Our target is a contact-dependent growth inhibition system immunity protein from Nocardioides.

Target sequence: MPTLSEFVAGFLHQDWPDDFATVDDVAREYLALEPHKASTLARDVRTLLDGDHSEDDLRRILEGLGSQYWPPGDGITHREYLQGLLRIAETGGPASRE

Starting minibinder: LYEEAMRTLAELRRLVESGDESVDLAAVQRTVVSLMDAMEGYDNEAQYNEFLKHAYKVRRLARWASEDQAAIAAGRPPPSAARR

In silico complex, binder last:
């Protein structure tokens, strides 16, 4: 999961709220900088979603990549966060938002 | 390699944050991308992740500065006032 790892390390670090109002804006900024990586980000996220993973597995995987984002703080599960991230990656970033 | 890369990122960040309109923001982006390419495969995971944090900070600051300049040229308030 090289693209997801890069995204998490570069953007979902402890200081991400200093620059972003919402976690969706974080993903959109990554894809604004790396528009050609949308398909590989989507592939990496799909690998997690299609895997036989519990919520606790998904949490541990994201934390293992270095994520400091806590989806329950937004009222969503880790799986729901990843599903939203996949949708953002599949639409190619801010300019192609539905 | 790591220490040199981090020094370079700190310098580029200062340039972008200066607000100097003569700073070539596209060149900043290209320089950071080249540095990211040079760091690819670096085997110290903690240092590599710290590098990525700072590299992407410089890149997004440069992108946001470019957006601010474009908004001002179009007669609109810069988006940075709401998001930074």
């Amino acid at each position: 999961m090289p693209t997801l790892s890069e995204f998490v390390a570069g953007f979902l670090h402890q200081d991400w709220p200093d620059d972003f109002a919402t976690v969706d804006d974080v993903a959109r900024e990554y894809l604004a900088l790396e528009p050609h990586k949308a398909s590989t980000l989507a592939r990496d996220v799909r690998t997690l979603l299609d895997g036989d993973h519990s919520e606790d597995d998904l949490r541990r995987i994201l934390e293992g990549l270095g994520s400091q984002y806590w989806p329950p703080g937004d009222g969503i599960t880790h799986r729901e966060y990843l599903q939203g991230l996949l949708r953002i990656a599949e639409t190619g970033g801010p300019a192609s938002r539905e | 390699l790591y220490e040199e890369a981090m020094r370079t990122l700190a310098e580029l960040r200062r340039l972008v944050e200066s607000g100097d309109e003569s700073v070539d923001l596209a060149a900043v982006q290209r320089t950071v991308v080249s540095l990211m390419d040079a760091m690819e495969g670096y085997d110290n995971e903690a240092q590599y992740n710290e590098f990525l944090k700072h590299a992407y900070k410089v890149r997004r600051l440069a992108r946001w500065a470019s957006e601010d300049q474009a908004a001002i040229a179009a007669g609109r308030p810069p988006p940075s006032a709401a998001r930074r």

Every structure and outcome we discuss is a model's prediction, and none comes from an experiment.

## Step 1: Positions 53, 56 and 59

We begin with K53Y, Y56G and R59L in the binder's third helix, and the variant ranks far worse than the starting design, our reference. The original K53 and R59 form salt bridges with target D15 and E34, while Y56 hydrogen-bonds to target E6 and E34. The replacement side chains cannot make these bonds, a plausible cause, but the variant has no reliable pose to inspect.

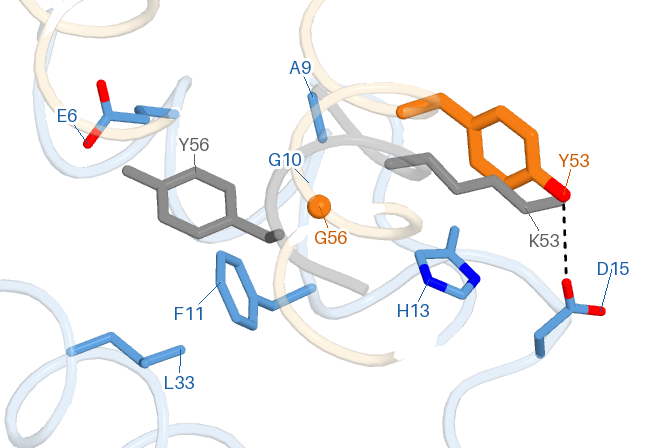
Y56G and K53Y near target E6, F11 and D15, with old side chains gray, new ones orange and target residues blue. In every panel, a dashed line is a polar contact in that particular model; only those that persist from model to model count as bonds in the text.

## Step 2: Position 56

With Y56M alone, the modelled interaction gets weaker. Methionine still lies against target E6, F11 and Y30, and adds G10, but both hydrogen bonds disappear. Hydrophobic bulk apparently does only part of tyrosine's job.

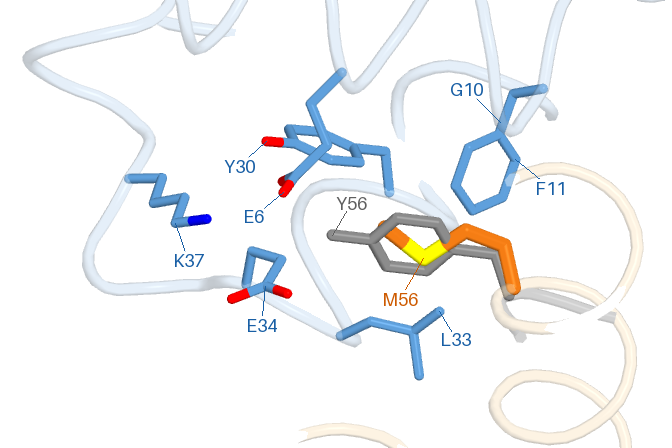
Y56M among target E6, F11, Y30 and E34.

## Step 3: Position 52

L52H, one turn earlier, scores below the reference. Leucine covers target E6 and A9, whereas histidine reaches only E6. Binder N49 also loses target A9, and binder Y56 loses target Y30, suggesting that the polar ring unsettles its neighbours.

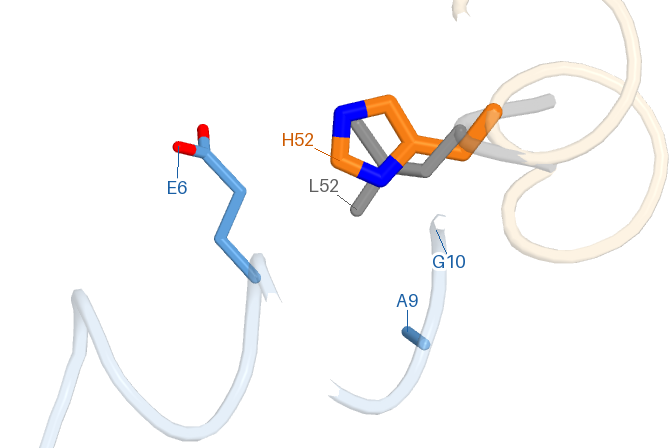
L52H beside target E6, A9 and G10.

## Step 4: Positions 53, 59 and 64

Combine K53P, R59A and W64F, and we expect a much weaker binder. Its placement on the target is uncertain, so we reason from chemistry. Proline tends to break helices, alanine cannot pair with target E34, and phenylalanine lacks the ring NH that tryptophan offers target E29.

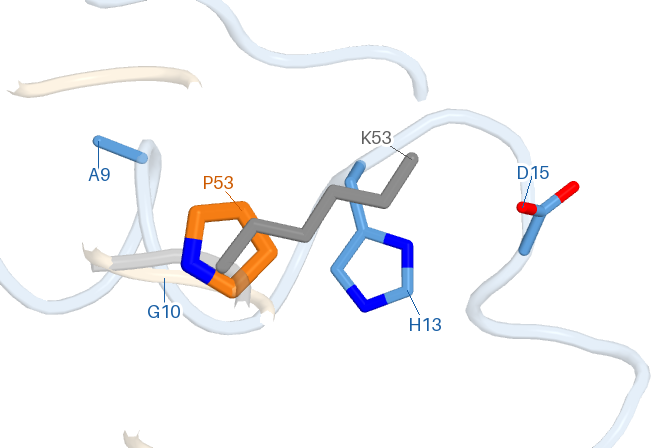
K53P near target H13 and D15.

## Step 5: Positions 29, 56 and 60

Q29Y in the second helix, with Y56K and R60N in the third, scores far below the reference. No dependable pose emerges. Binder Q29 only grazes target L33, so the likelier costs are the lost ring against target F11 and Y30 and the lost salt bridge to target D19.

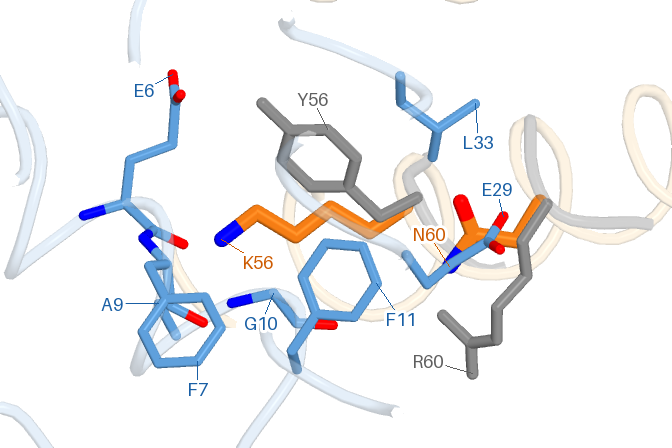
Y56K and R60N, laid onto the earlier design's pose, near target E6, F11 and E29.

## Step 6: Positions 52, 59 and 63

Next come L52Y, R59E and R63Y, and the modelled interaction gets much weaker. The two arginines normally pair with target E34 and E29. Removing both and adding an acid probably suits this acidic surface poorly, and tyrosine may crowd leucine's spot, though the new arrangement is too uncertain to tell.

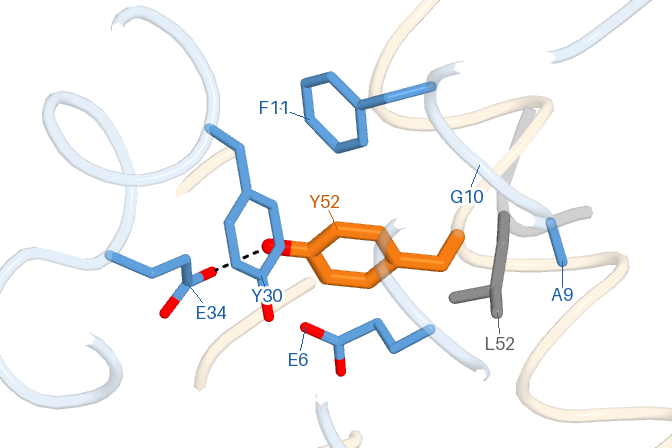
L52Y near target E6, A9 and Y30.

## Step 7: Position 50

E50Q ranks about level with the reference. Although it sits on the third helix, neither side chain makes a lasting contact with the target, which may be why the charge matters little. We keep the starting design.

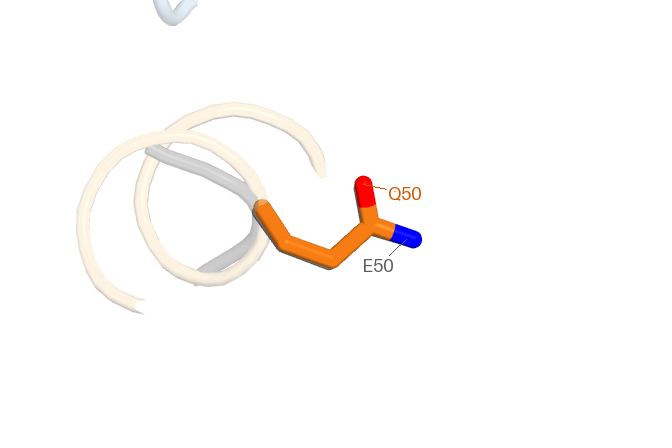
E50Q, with no target residue near enough to draw.

## Step 8: Positions 59, 60 and 64

Together, R59S, R60F and W64M rank far worse. Serine still touches target L33, but gives up the hydrogen bond to its backbone and the salt bridge to target E34. Phenylalanine rests against target D19, F20 and E29, while methionine abandons tryptophan's contacts with those same residues. Binder R63 gains some packing on target E29, and we cannot divide the blame among the mutations.

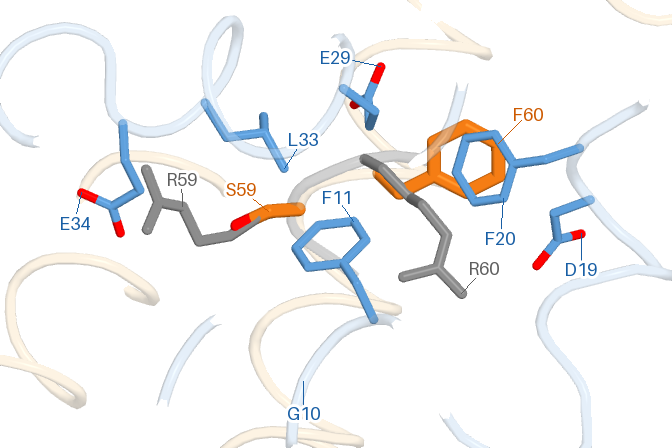
R60F and R59S with target D19, F20, E29, L33 and E34.

## Step 9: Positions 49, 53 and 59

With N49A, K53R and R59I, the design is expected to be a far weaker binder. It cannot be placed with confidence. Arginine preserves the charge that faces target D15, but alanine shortens the side chain meeting target A9, and isoleucine cannot bridge to target E34. Every variant lacking binder R59 so far fares badly, though each carries other mutations.

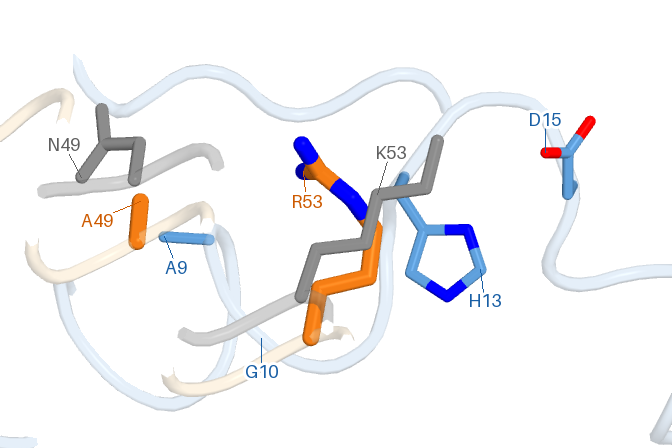
K53R and N49A near target A9, H13 and D15.

## Step 10: Position 64

On its own, W64K weakens the modelled interaction. Tryptophan spreads over target D19, F20 and E29 and hydrogen-bonds to E29. Lysine finds no stable partner despite the nearby acids, although binder R60 now reaches target F11. This patch seems to value a broad ring over another positive charge.

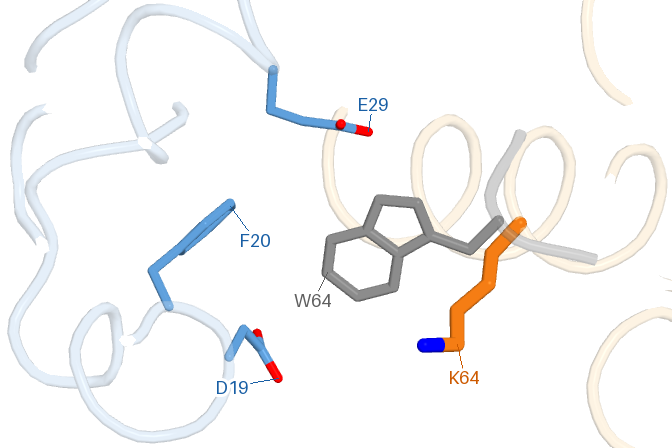
W64K beside target D19, F20 and E29.

## Step 11: Positions 57 and 84

Pairing K57M in the third helix with R84K at the binder's tail gives a worse ranking. K57 leans on target D19 and forms a salt bridge with it, and methionine does neither. Position 84 has no persistent contact either way, so the lost bridge is the likelier cause.

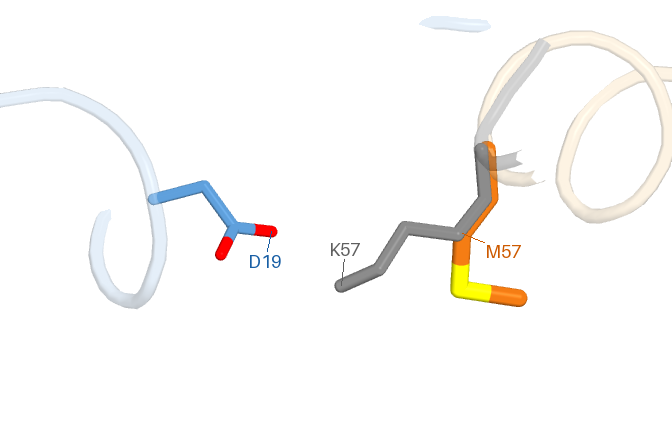
K57M beside target D19.

## Step 12: Positions 50 and 60

Now take E50L and R60F, which score above the reference. Position 50 still makes no regular contact. At 60, phenylalanine gives up the salt bridge to target D19 but nestles against target F11, D19, F20 and E29, and binder K53 gains packing on target D15.

A ring between two target phenylalanines plausibly explains the gain, though E50L may contribute. R60F also appears in step 8, which suggests that its companions there cause that drop. Both E50L and R60F enter the reference.

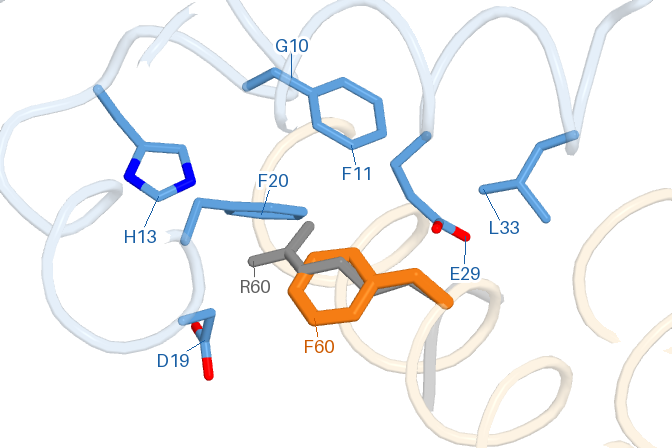
R60F among target F11, D19, F20 and E29.

## Step 13: Positions 49 and 84

N49V with R84Q leaves the modelled interaction essentially unchanged. Valine meets target A9 as asparagine does, and neither residue at 84 holds on to the target. We carry neither forward.

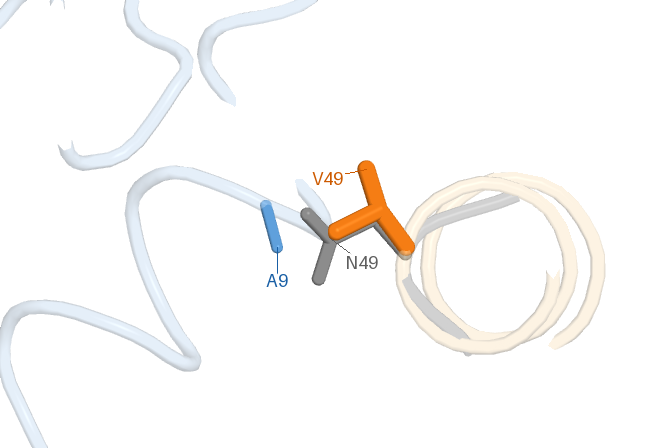
N49V beside target A9.

## Step 14: Positions 29, 59 and 60

The trio Q29V, R59E and F60Y is expected to make a weaker binder. Tyrosine adds a hydrogen bond to target D19 and contact with target L33. However, binder K57 and R63 lose their packing on target D19 and A32, respectively, and position 29 no longer brushes target L33. Glutamate at 59 still touches that leucine but loses arginine's polar bonds and may repel target E34, perhaps outweighing anything tyrosine brings.

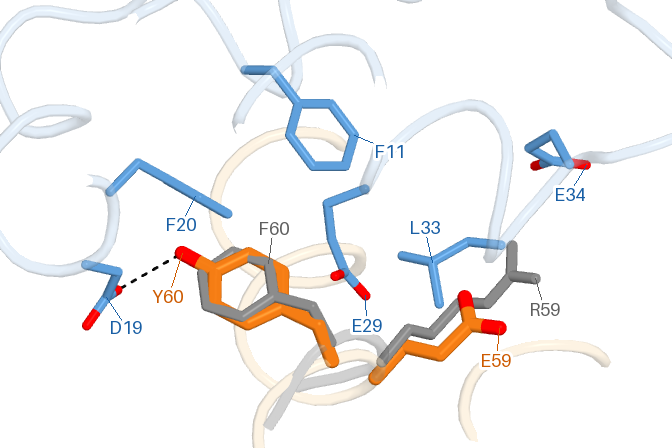
F60Y and R59E with target F11, D19, L33 and E34.

## Step 15: Position 36

M36Q, in the second helix, scores about the same as the reference. Methionine skims target E34, and glutamine skims both E6 and E34. These contacts appear too light to matter, and the reference stands.

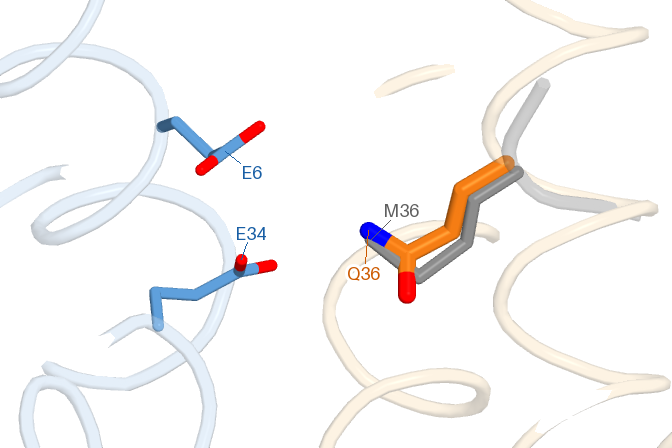
M36Q near target E6 and E34.

## Step 16: Positions 29, 36 and 49

When M36Q returns alongside Q29N and N49M, the modelled interaction gets stronger. Asparagine drops the faint contact with target L33, glutamine behaves as before, and methionine takes over the contact with target A9. The contacts do not explain the gain. Since M36Q alone is neutral, the other mutations or the combination probably matter. All three join the reference.

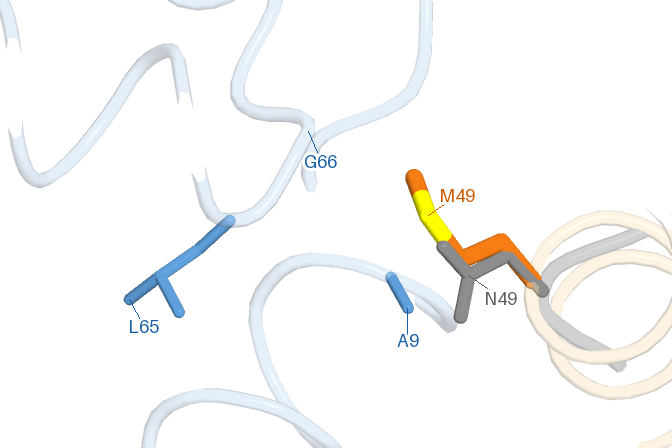
N49M near target A9, L65 and G66.

## Step 17: Position 45

E45I, early in the third helix, ranks better and becomes part of the reference. Glutamate only just reaches target G64, and isoleucine makes no consistent contact, so no new contact accounts for this. Removing a negative charge near an acidic target might help, although E50Q shows that this does not work everywhere.

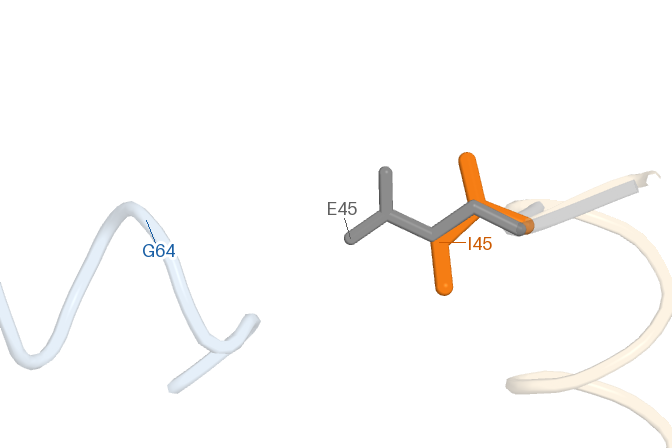
E45I near target G64.

## Step 18: Positions 64, 83 and 84

W64H, with R83W and R84K in the tail, scores far below the reference. Histidine keeps the hydrogen bond to target E29 but loses tryptophan's packing. In this reference, binder R83 lies against target D19, F20 and A21, with R84 lightly alongside, and both replacements let go. Binder K53, K57 and F60 also lose some packing. The helix end and tail may support the wider interface together, but we cannot separate their shares, and we keep none of these mutations.

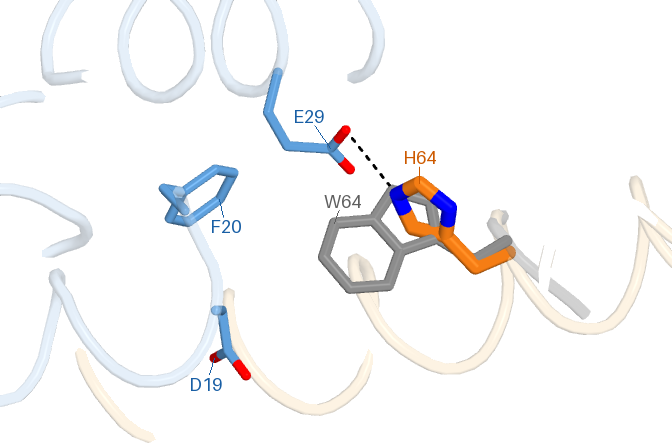
W64H beside target D19, F20 and E29.

## What this target wants

Our best design is the one from step 17. It carries Q29N, M36Q, E45I, N49M, E50L and R60F, ranks far better than the start, and has a confidently predicted interface.

Final sequence: LYEEAMRTLAELRRLVESGDESVDLAAVNRTVVSLQDAMEGYDNIAQYMLFLKHAYKVRFLARWASEDQAAIAAGRPPPSAARR

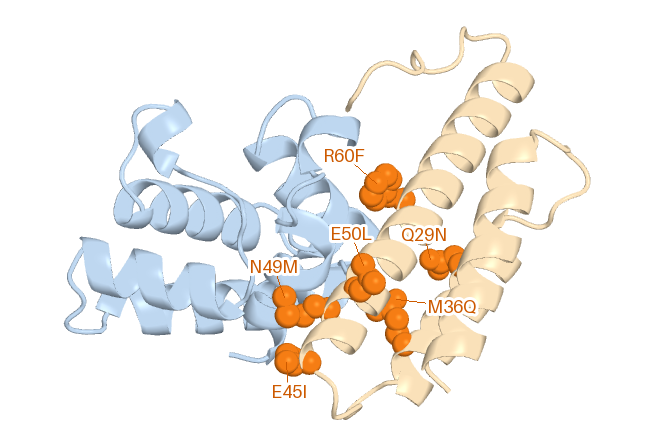
The final complex, with the target pale blue, the binder pale orange and side chains that differ from the start as orange spheres.

The predictions favor a third helix that combines aromatic rings with well-placed positive charges. Tyrosine at 56 meets target F11 and Y30 while hydrogen-bonding to target E6 and E34. Phenylalanine at 60 meets target F11 and F20, and tryptophan at 64 covers target D19, F20 and E29.

Around those rings, binder K53, K57, R59 and R63 pair with target D15, D19, E34 and E29, respectively, although none is tested alone. Leucine at 52 and methionine at 49 cover target A9, and the tail's R83 rests on the target loop from D19 to A21. Peripheral positions such as 45, 49 and 50 leave room for change, and the favored design has hydrophobic residues there.

The predictions argue against replacing the rings at 56 and 64 with flexible chains, putting histidine at 52, or stripping away those salt bridges, especially at 59. Proline within the helix is probably best avoided too. And a nearby target acid does not always call for a basic residue: at 60 and 64, the better-ranked designs carry rings.